# Fitting a nanobody to a greasy patch with an acidic edge

This site on the RQC P-site tRNA stabilizing factor, from the Terrabacteria group, posed a mixed chemical problem. Exposed isoleucine, valine and leucine side chains lay beside glutamates, so a binder had to cover nonpolar surface without stranding charged groups away from water or a polar partner.

Target sequence: MRLDRYLKVSRLIKRRSVAKEVADGGSIFVNGRVAKPSTEVKIGDELELKLGRNIIGVKVVLLLDHADVLQAEEMYEILYQESMTERRS

Starting nanobody: QVQLVESGGGSVQAGGSLRLSCAASGVTGIIKAMGWFRQAPGKQREFVAAIIWSSGNTYYADSVKGRFTITRDNAKNTMYLQMDSLKPEDTAVYYCNALIKGPSGKWVNYWGQGTQVTVSS

Every structure and binding effect described here came from computation, not experiment. Residues are numbered sequentially along each chain, without an antibody numbering scheme. Each mutant was made from, and compared with, the reference: the best design up to that point.

## The loops facing the glutamates

The first mutant changed S to Y at position 55, in CDR2, where serine hydrogen-bonded to target E74. It was expected to be a much weaker binder. No reliable pose emerged, but a bulky ring probably could not fit where the small hydroxyl had reached the carboxylate.

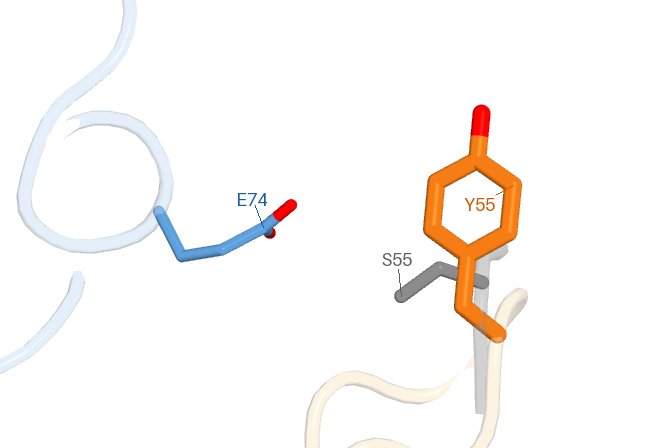
S to Y at position 55 beside target E74, with the old side chain gray, the new one orange and the target blue. Throughout, dashed lines are the polar contacts of just the one model drawn; a bond that most other predictions lack is treated as absent in the text.

In CDR3, W to D at position 107 replaced a ring lying against target K59, E77 and L79. A far weaker binder was predicted, with no dependable placement. Aspartate likely gave up broad packing while bringing negative charge close to target E77.

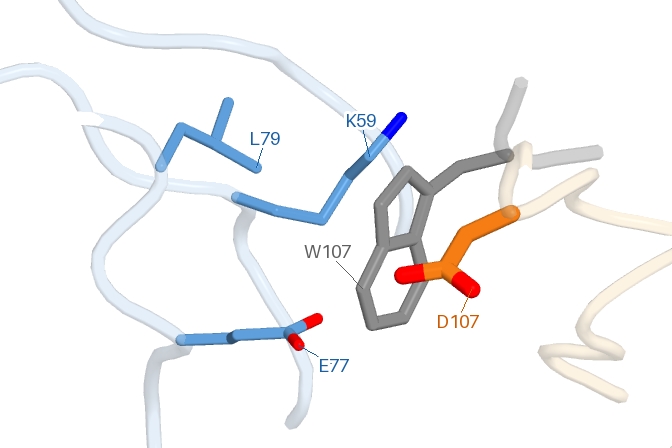
W to D at position 107, with target K59, E77 and L79.

The change of K to N at position 32, in CDR1, involved the lysine that formed a salt bridge with target E77. This mutant was also expected to bind much more weakly. Its pose was uncertain, though a shorter, neutral amide presumably could not substitute for the charge pair.

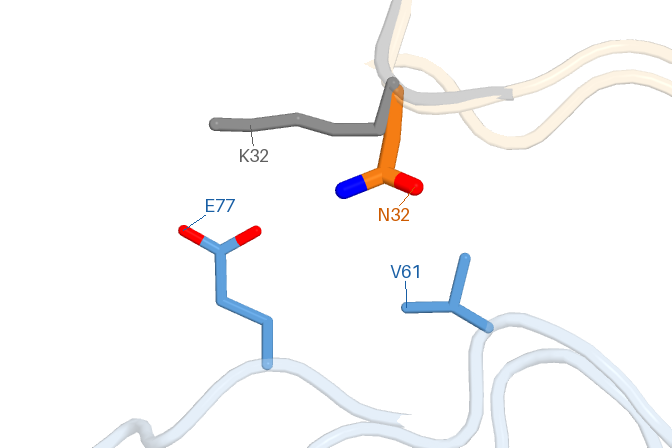
K to N at position 32, laid onto the earlier design's pose, with target V61 and E77.

Next came Y to Q at position 59. This CDR2 tyrosine rested against target L62, L64, Q71 and E74 and hydrogen-bonded to the glutamate. The prediction was a much weaker binder with no settled pose. Glutamine could still donate hydrogen bonds, which suggested that the flat ring was the important loss.

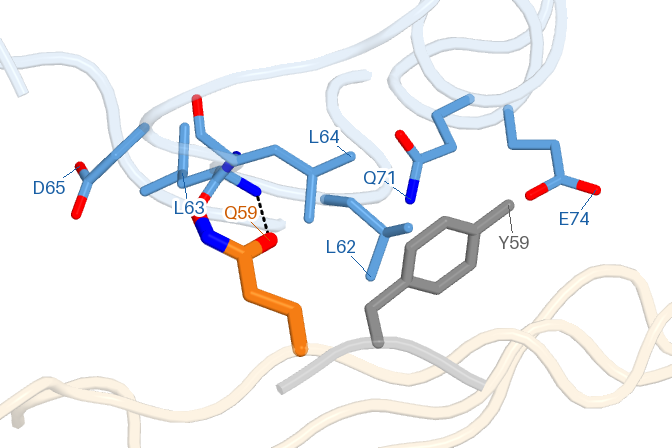
Y to Q at position 59, with target residues including L62, L64, Q71 and E74.

With Y to W at position 59, a larger aromatic took the same tyrosine's place. It too was expected to be a far weaker binder. The model could not place it reliably; perhaps the indole was too wide for the space between the target's leucines and helix.

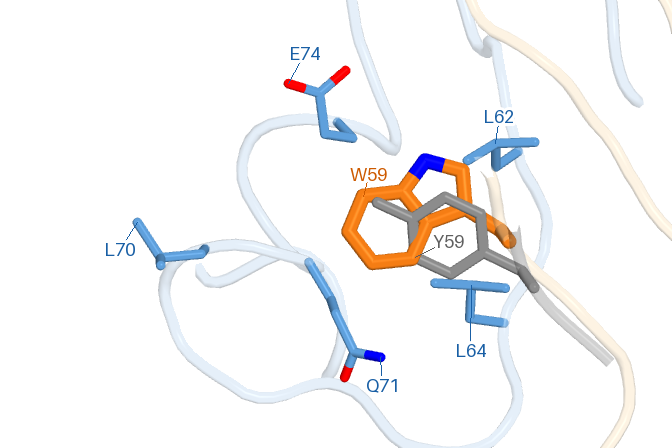
Y to W at position 59, with target L62, L64, L70, Q71 and E74.

## The nonpolar patch at target I43, V61 and L62

In CDR1, A to V at position 33 enlarged a residue that only grazed target V61. This mutant was expected to be a stronger binder and became the reference. Valine packed against both target V61 and L62, its extra methyl groups apparently filling a gap between nonpolar surfaces.

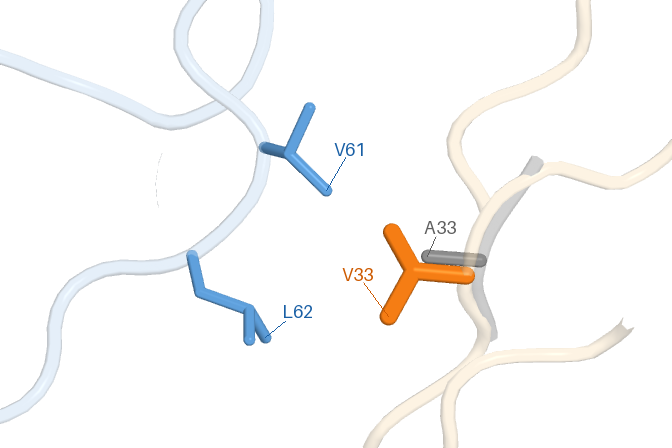
A to V at position 33, with target V61 and L62.

The change of N to R at position 109 replaced a CDR3 amide that hydrogen-bonded to the backbone of target I43. Much weaker binding was predicted. There was no trustworthy pose to inspect, but a long, charged side chain plausibly made a poor neighbor for that isoleucine.

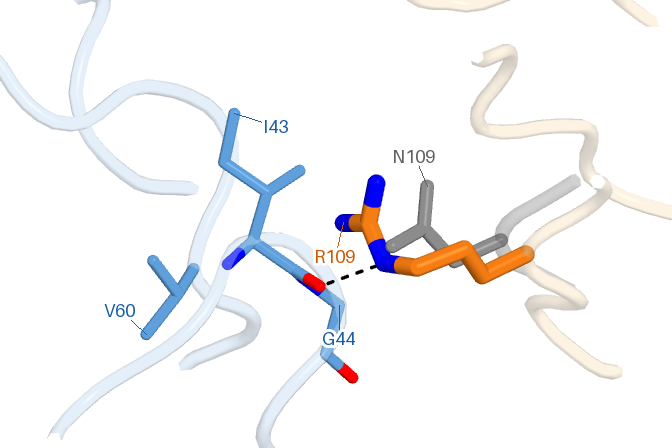
N to R at position 109, with target I43, G44 and V60.

One mutant paired N to S at position 97 with G to L at position 102, both in CDR3. The asparagine had brushed target I43, while the glycine had no consistent contact. Expected to be a stronger binder, this mutant became the reference, carrying both changes forward alongside V33. Neither new residue touched the target steadily, and binder N109 lost its backbone hydrogen bond. The contacts did not explain the gain, and neither change could be credited alone.

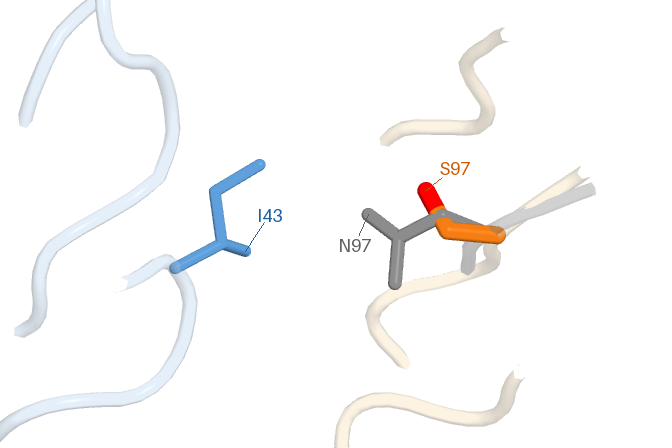
N to S at position 97, with target I43.

Then V to N at position 33 put an amide where valine lay against target V61 and L62. The result was expected to be a much weaker binder, and its placement was unresolved. Because the two side chains are similar in size, polarity against a greasy surface seemed the likely problem.

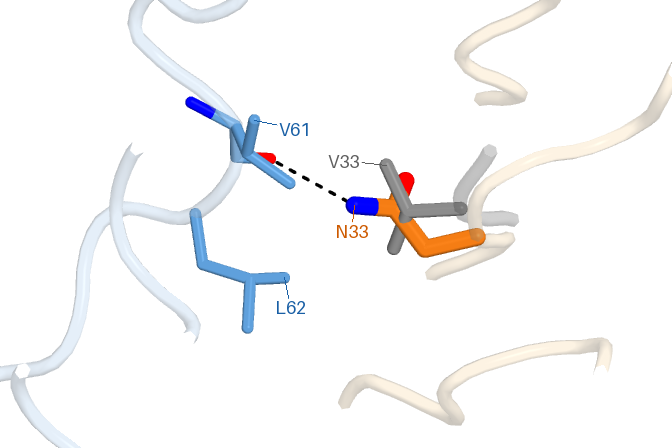
V to N at position 33, with target V61 and L62.

## The helix face and neighboring strands

S to D at position 55 was combined with Y to R at position 59. In this reference the serine only skimmed target E74, while the tyrosine retained its packing and hydrogen bond. The pair gave a far weaker predicted binder with no reliable pose. Repulsion between aspartate and target E74, loss of the ring, or both could have been responsible.

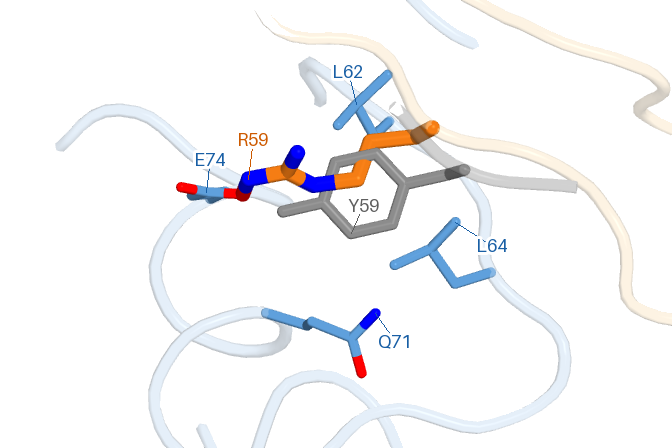
Y to R at position 59, with target L62, L64, Q71 and E74.

Another mutant joined I to L at position 52 with W to Y at position 107. The isoleucine had touched target L62 and E74, and the tryptophan target K59, E77 and L79. It was expected to be a much weaker binder. Yet both new residues kept those partners, and the tyrosine added a hydrogen bond to target E77. The contacts left the loss unexplained, although a poorer fit at either position was possible.

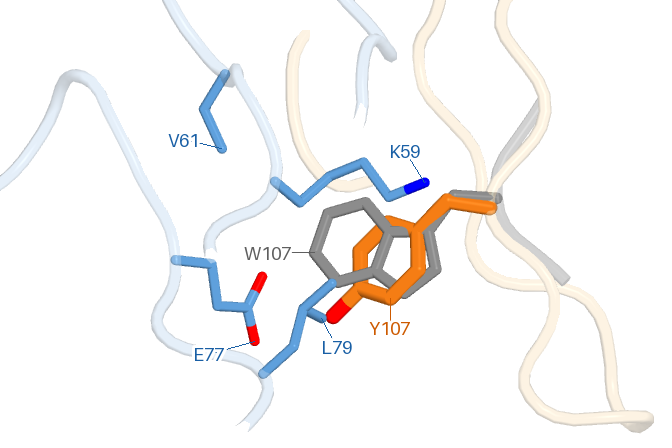
W to Y at position 107, with target K59, V61, E77 and L79.

Y to L at position 59 substituted a branched hydrocarbon for the ring spanning target L62, L64, Q71 and E74. Predicted binding fell sharply. Leucine reached only target L62 and Q71, and binder N57 lost both its hydrogen bond and its packing with target E74. Being nonpolar was apparently insufficient without the ring's reach and shape.

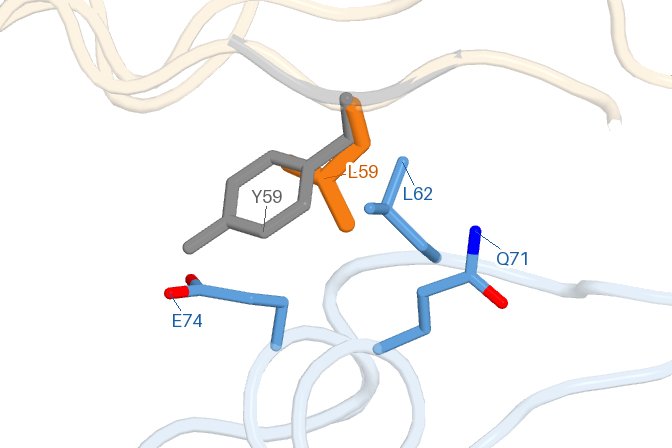
Y to L at position 59, with the old binder laid onto the new pose beside target L62, Q71 and E74.

Nearby, N to F at position 57 replaced the amide that leaned on target E74 and hydrogen-bonded to it. A much weaker binder was expected. No pose was convincing, possibly because phenylalanine added bulk while offering the carboxylate no donor.

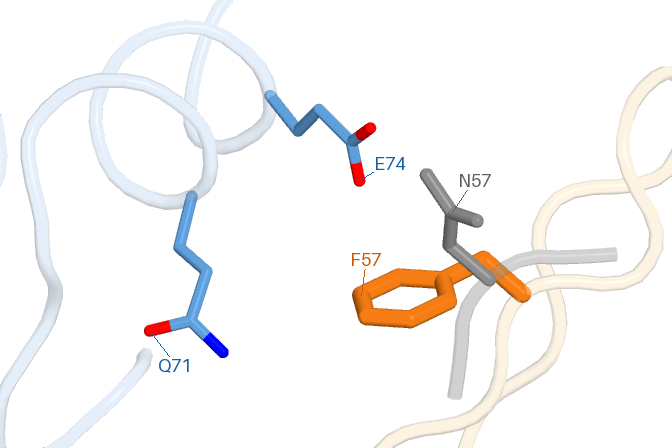
N to F at position 57, with target Q71 and E74.

Y to F at position 59 removed just the hydroxyl that bonded to target E74. This mutant was expected to bind about as well as the reference, which stayed in place. The ring still packed against target L62, L64, Q71 and E74, although binder I52 lost contact with the glutamate. Taken with the other substitutions here, this suggested that the six-membered ring mattered more than its hydrogen bond.

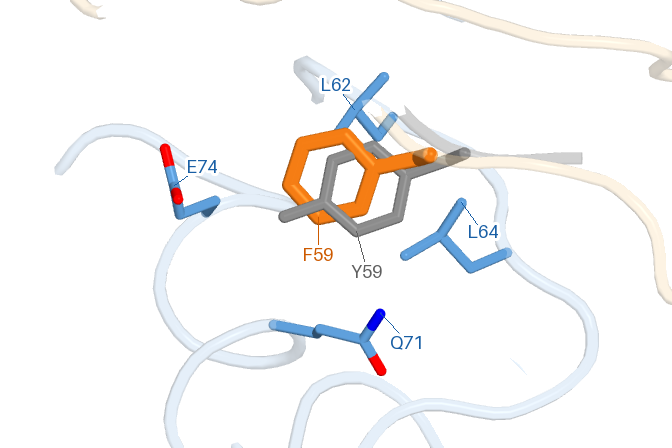
Y to F at position 59, with target L62, L64, Q71 and E74.

## The edge at target I43

N to L at position 109 altered a residue that still lay against target I43 but no longer bonded to its backbone. The mutant was expected to be a stronger binder and took over as the reference. Leucine kept that packing, while binder F37 lost its contact with the same isoleucine. A hydrocarbon probably suited this neighbor better than an amide lacking its former partner.

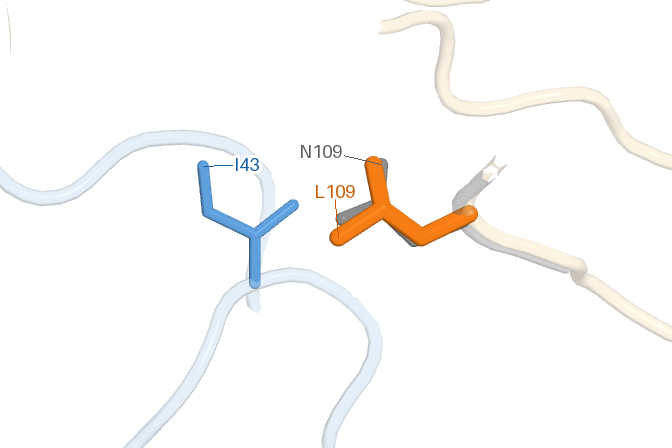
N to L at position 109, with target I43.

## CDR2 around target E74

S to D at position 55 came together with N to G at position 57; both old residues hydrogen-bonded to target E74 in this reference. The prediction was a far weaker binder that could not be placed with confidence. Removing both donors while adding a like charge probably disfavored the glutamate, though the effects could not be separated.

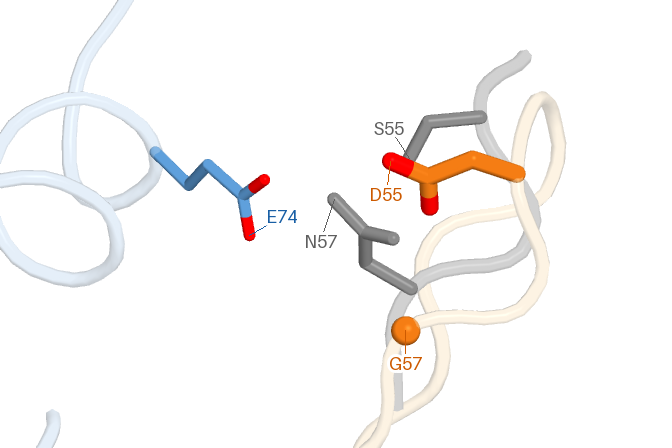
S to D at position 55 and N to G at position 57, with target E74.

N to V at position 57 and Y to R at position 59 also replaced hydrogen-bond partners of target E74, including the ring covering target L62 and L64. This mutant was expected to be a much weaker binder. Its pose remained uncertain, but any attraction between arginine and glutamate seemingly failed to offset losing the amide and ring together.

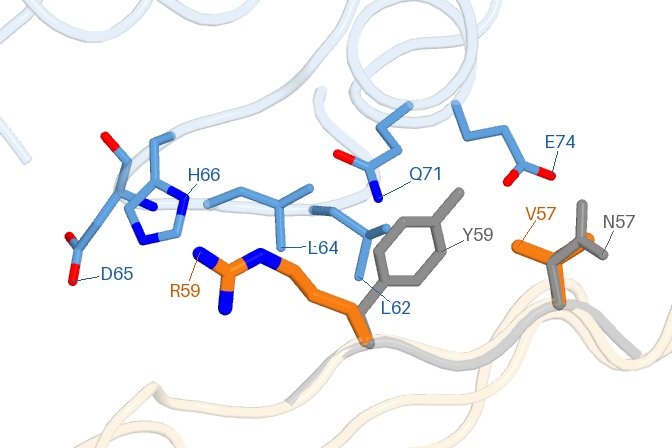
N to V at position 57 and Y to R at position 59, laid onto the earlier design's pose near target L62, L64, Q71 and E74.

S to N at position 55 exchanged the hydroxyl bonded to target E74 for an amide. Predicted binding was essentially unchanged, and the reference kept its serine. Asparagine also hydrogen-bonded to that glutamate, suggesting that either compact, neutral donor could serve.

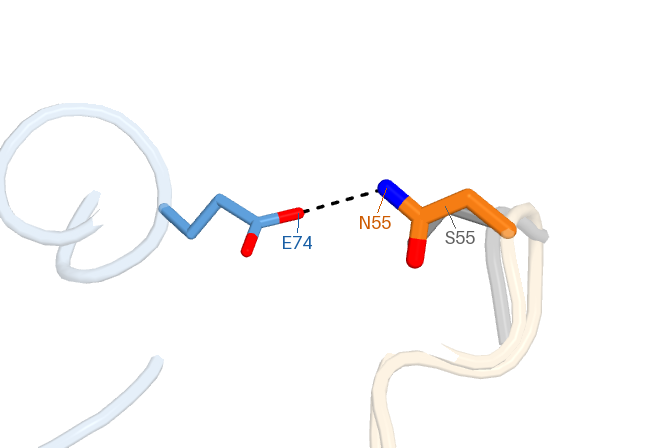
S to N at position 55, with target E74.

I to R at position 52 introduced a positive charge where isoleucine packed against target L62 and E74. The mutant was expected to be a weaker binder and was not kept. Arginine packed and formed salt bridges with target E74 and E77, and hydrogen-bonded to the backbone of target E74 and Y76. However, it left target L62, binder S55 and N57 lost their hydrogen bonds to target E74, and N57 lost its packing there. The new interactions apparently did not repay those they displaced.

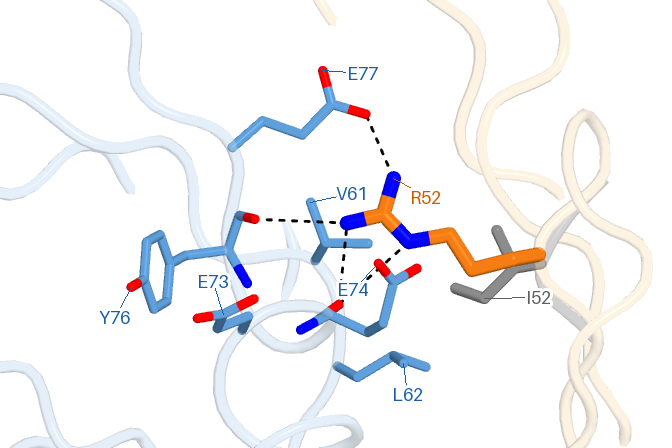
I to R at position 52, with target residues including L62, E74, Y76 and E77.

## The whole interface

The best design carried A to V at position 33, N to S at position 97, G to L at position 102 and N to L at position 109. It was expected to be a much stronger binder than the starting nanobody, although confidence in its modelled interface was only moderate.

Its sequence: QVQLVESGGGSVQAGGSLRLSCAASGVTGIIKVMGWFRQAPGKQREFVAAIIWSSGNTYYADSVKGRFTITRDNAKNTMYLQMDSLKPEDTAVYYCSALIKLPSGKWVLYWGQGTQVTVSS

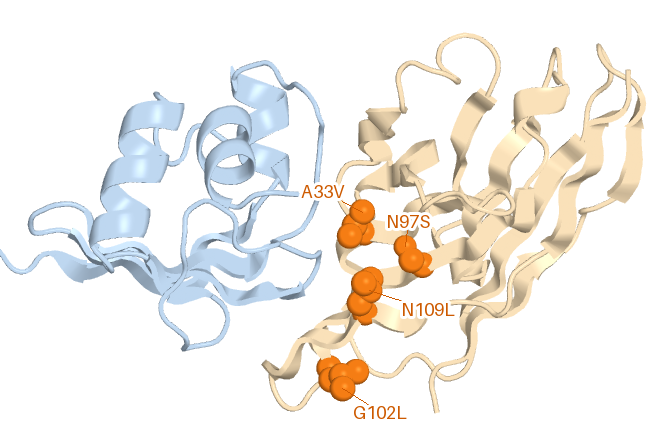
The final complex, with the target pale blue, the binder pale orange and the side chains that differ from the start as orange spheres.

Over the target's nonpolar patch, the predictions favored well-fitted hydrophobic side chains: binder V33 against target V61 and L62, binder L109 against target I43, and tyrosine or phenylalanine at position 59 across target L62 and L64. Binder I52 and W107 were best left in place. Binder F47 and L99 added packing, and binder D62 hydrogen-bonded to target H66, but these were never varied.

Along the acidic edge, the predictions favored lysine at position 32 for target E77 and compact, neutral donors for target E74: serine or asparagine at 55 and asparagine at 57. They argued against rings at those donor positions, a polar amide at 33, aspartate at 107, arginine at 52 or 109, and a larger ring or nonaromatic side chain at 59. Extra salt bridges were a poor trade when they displaced existing packing and hydrogen bonds.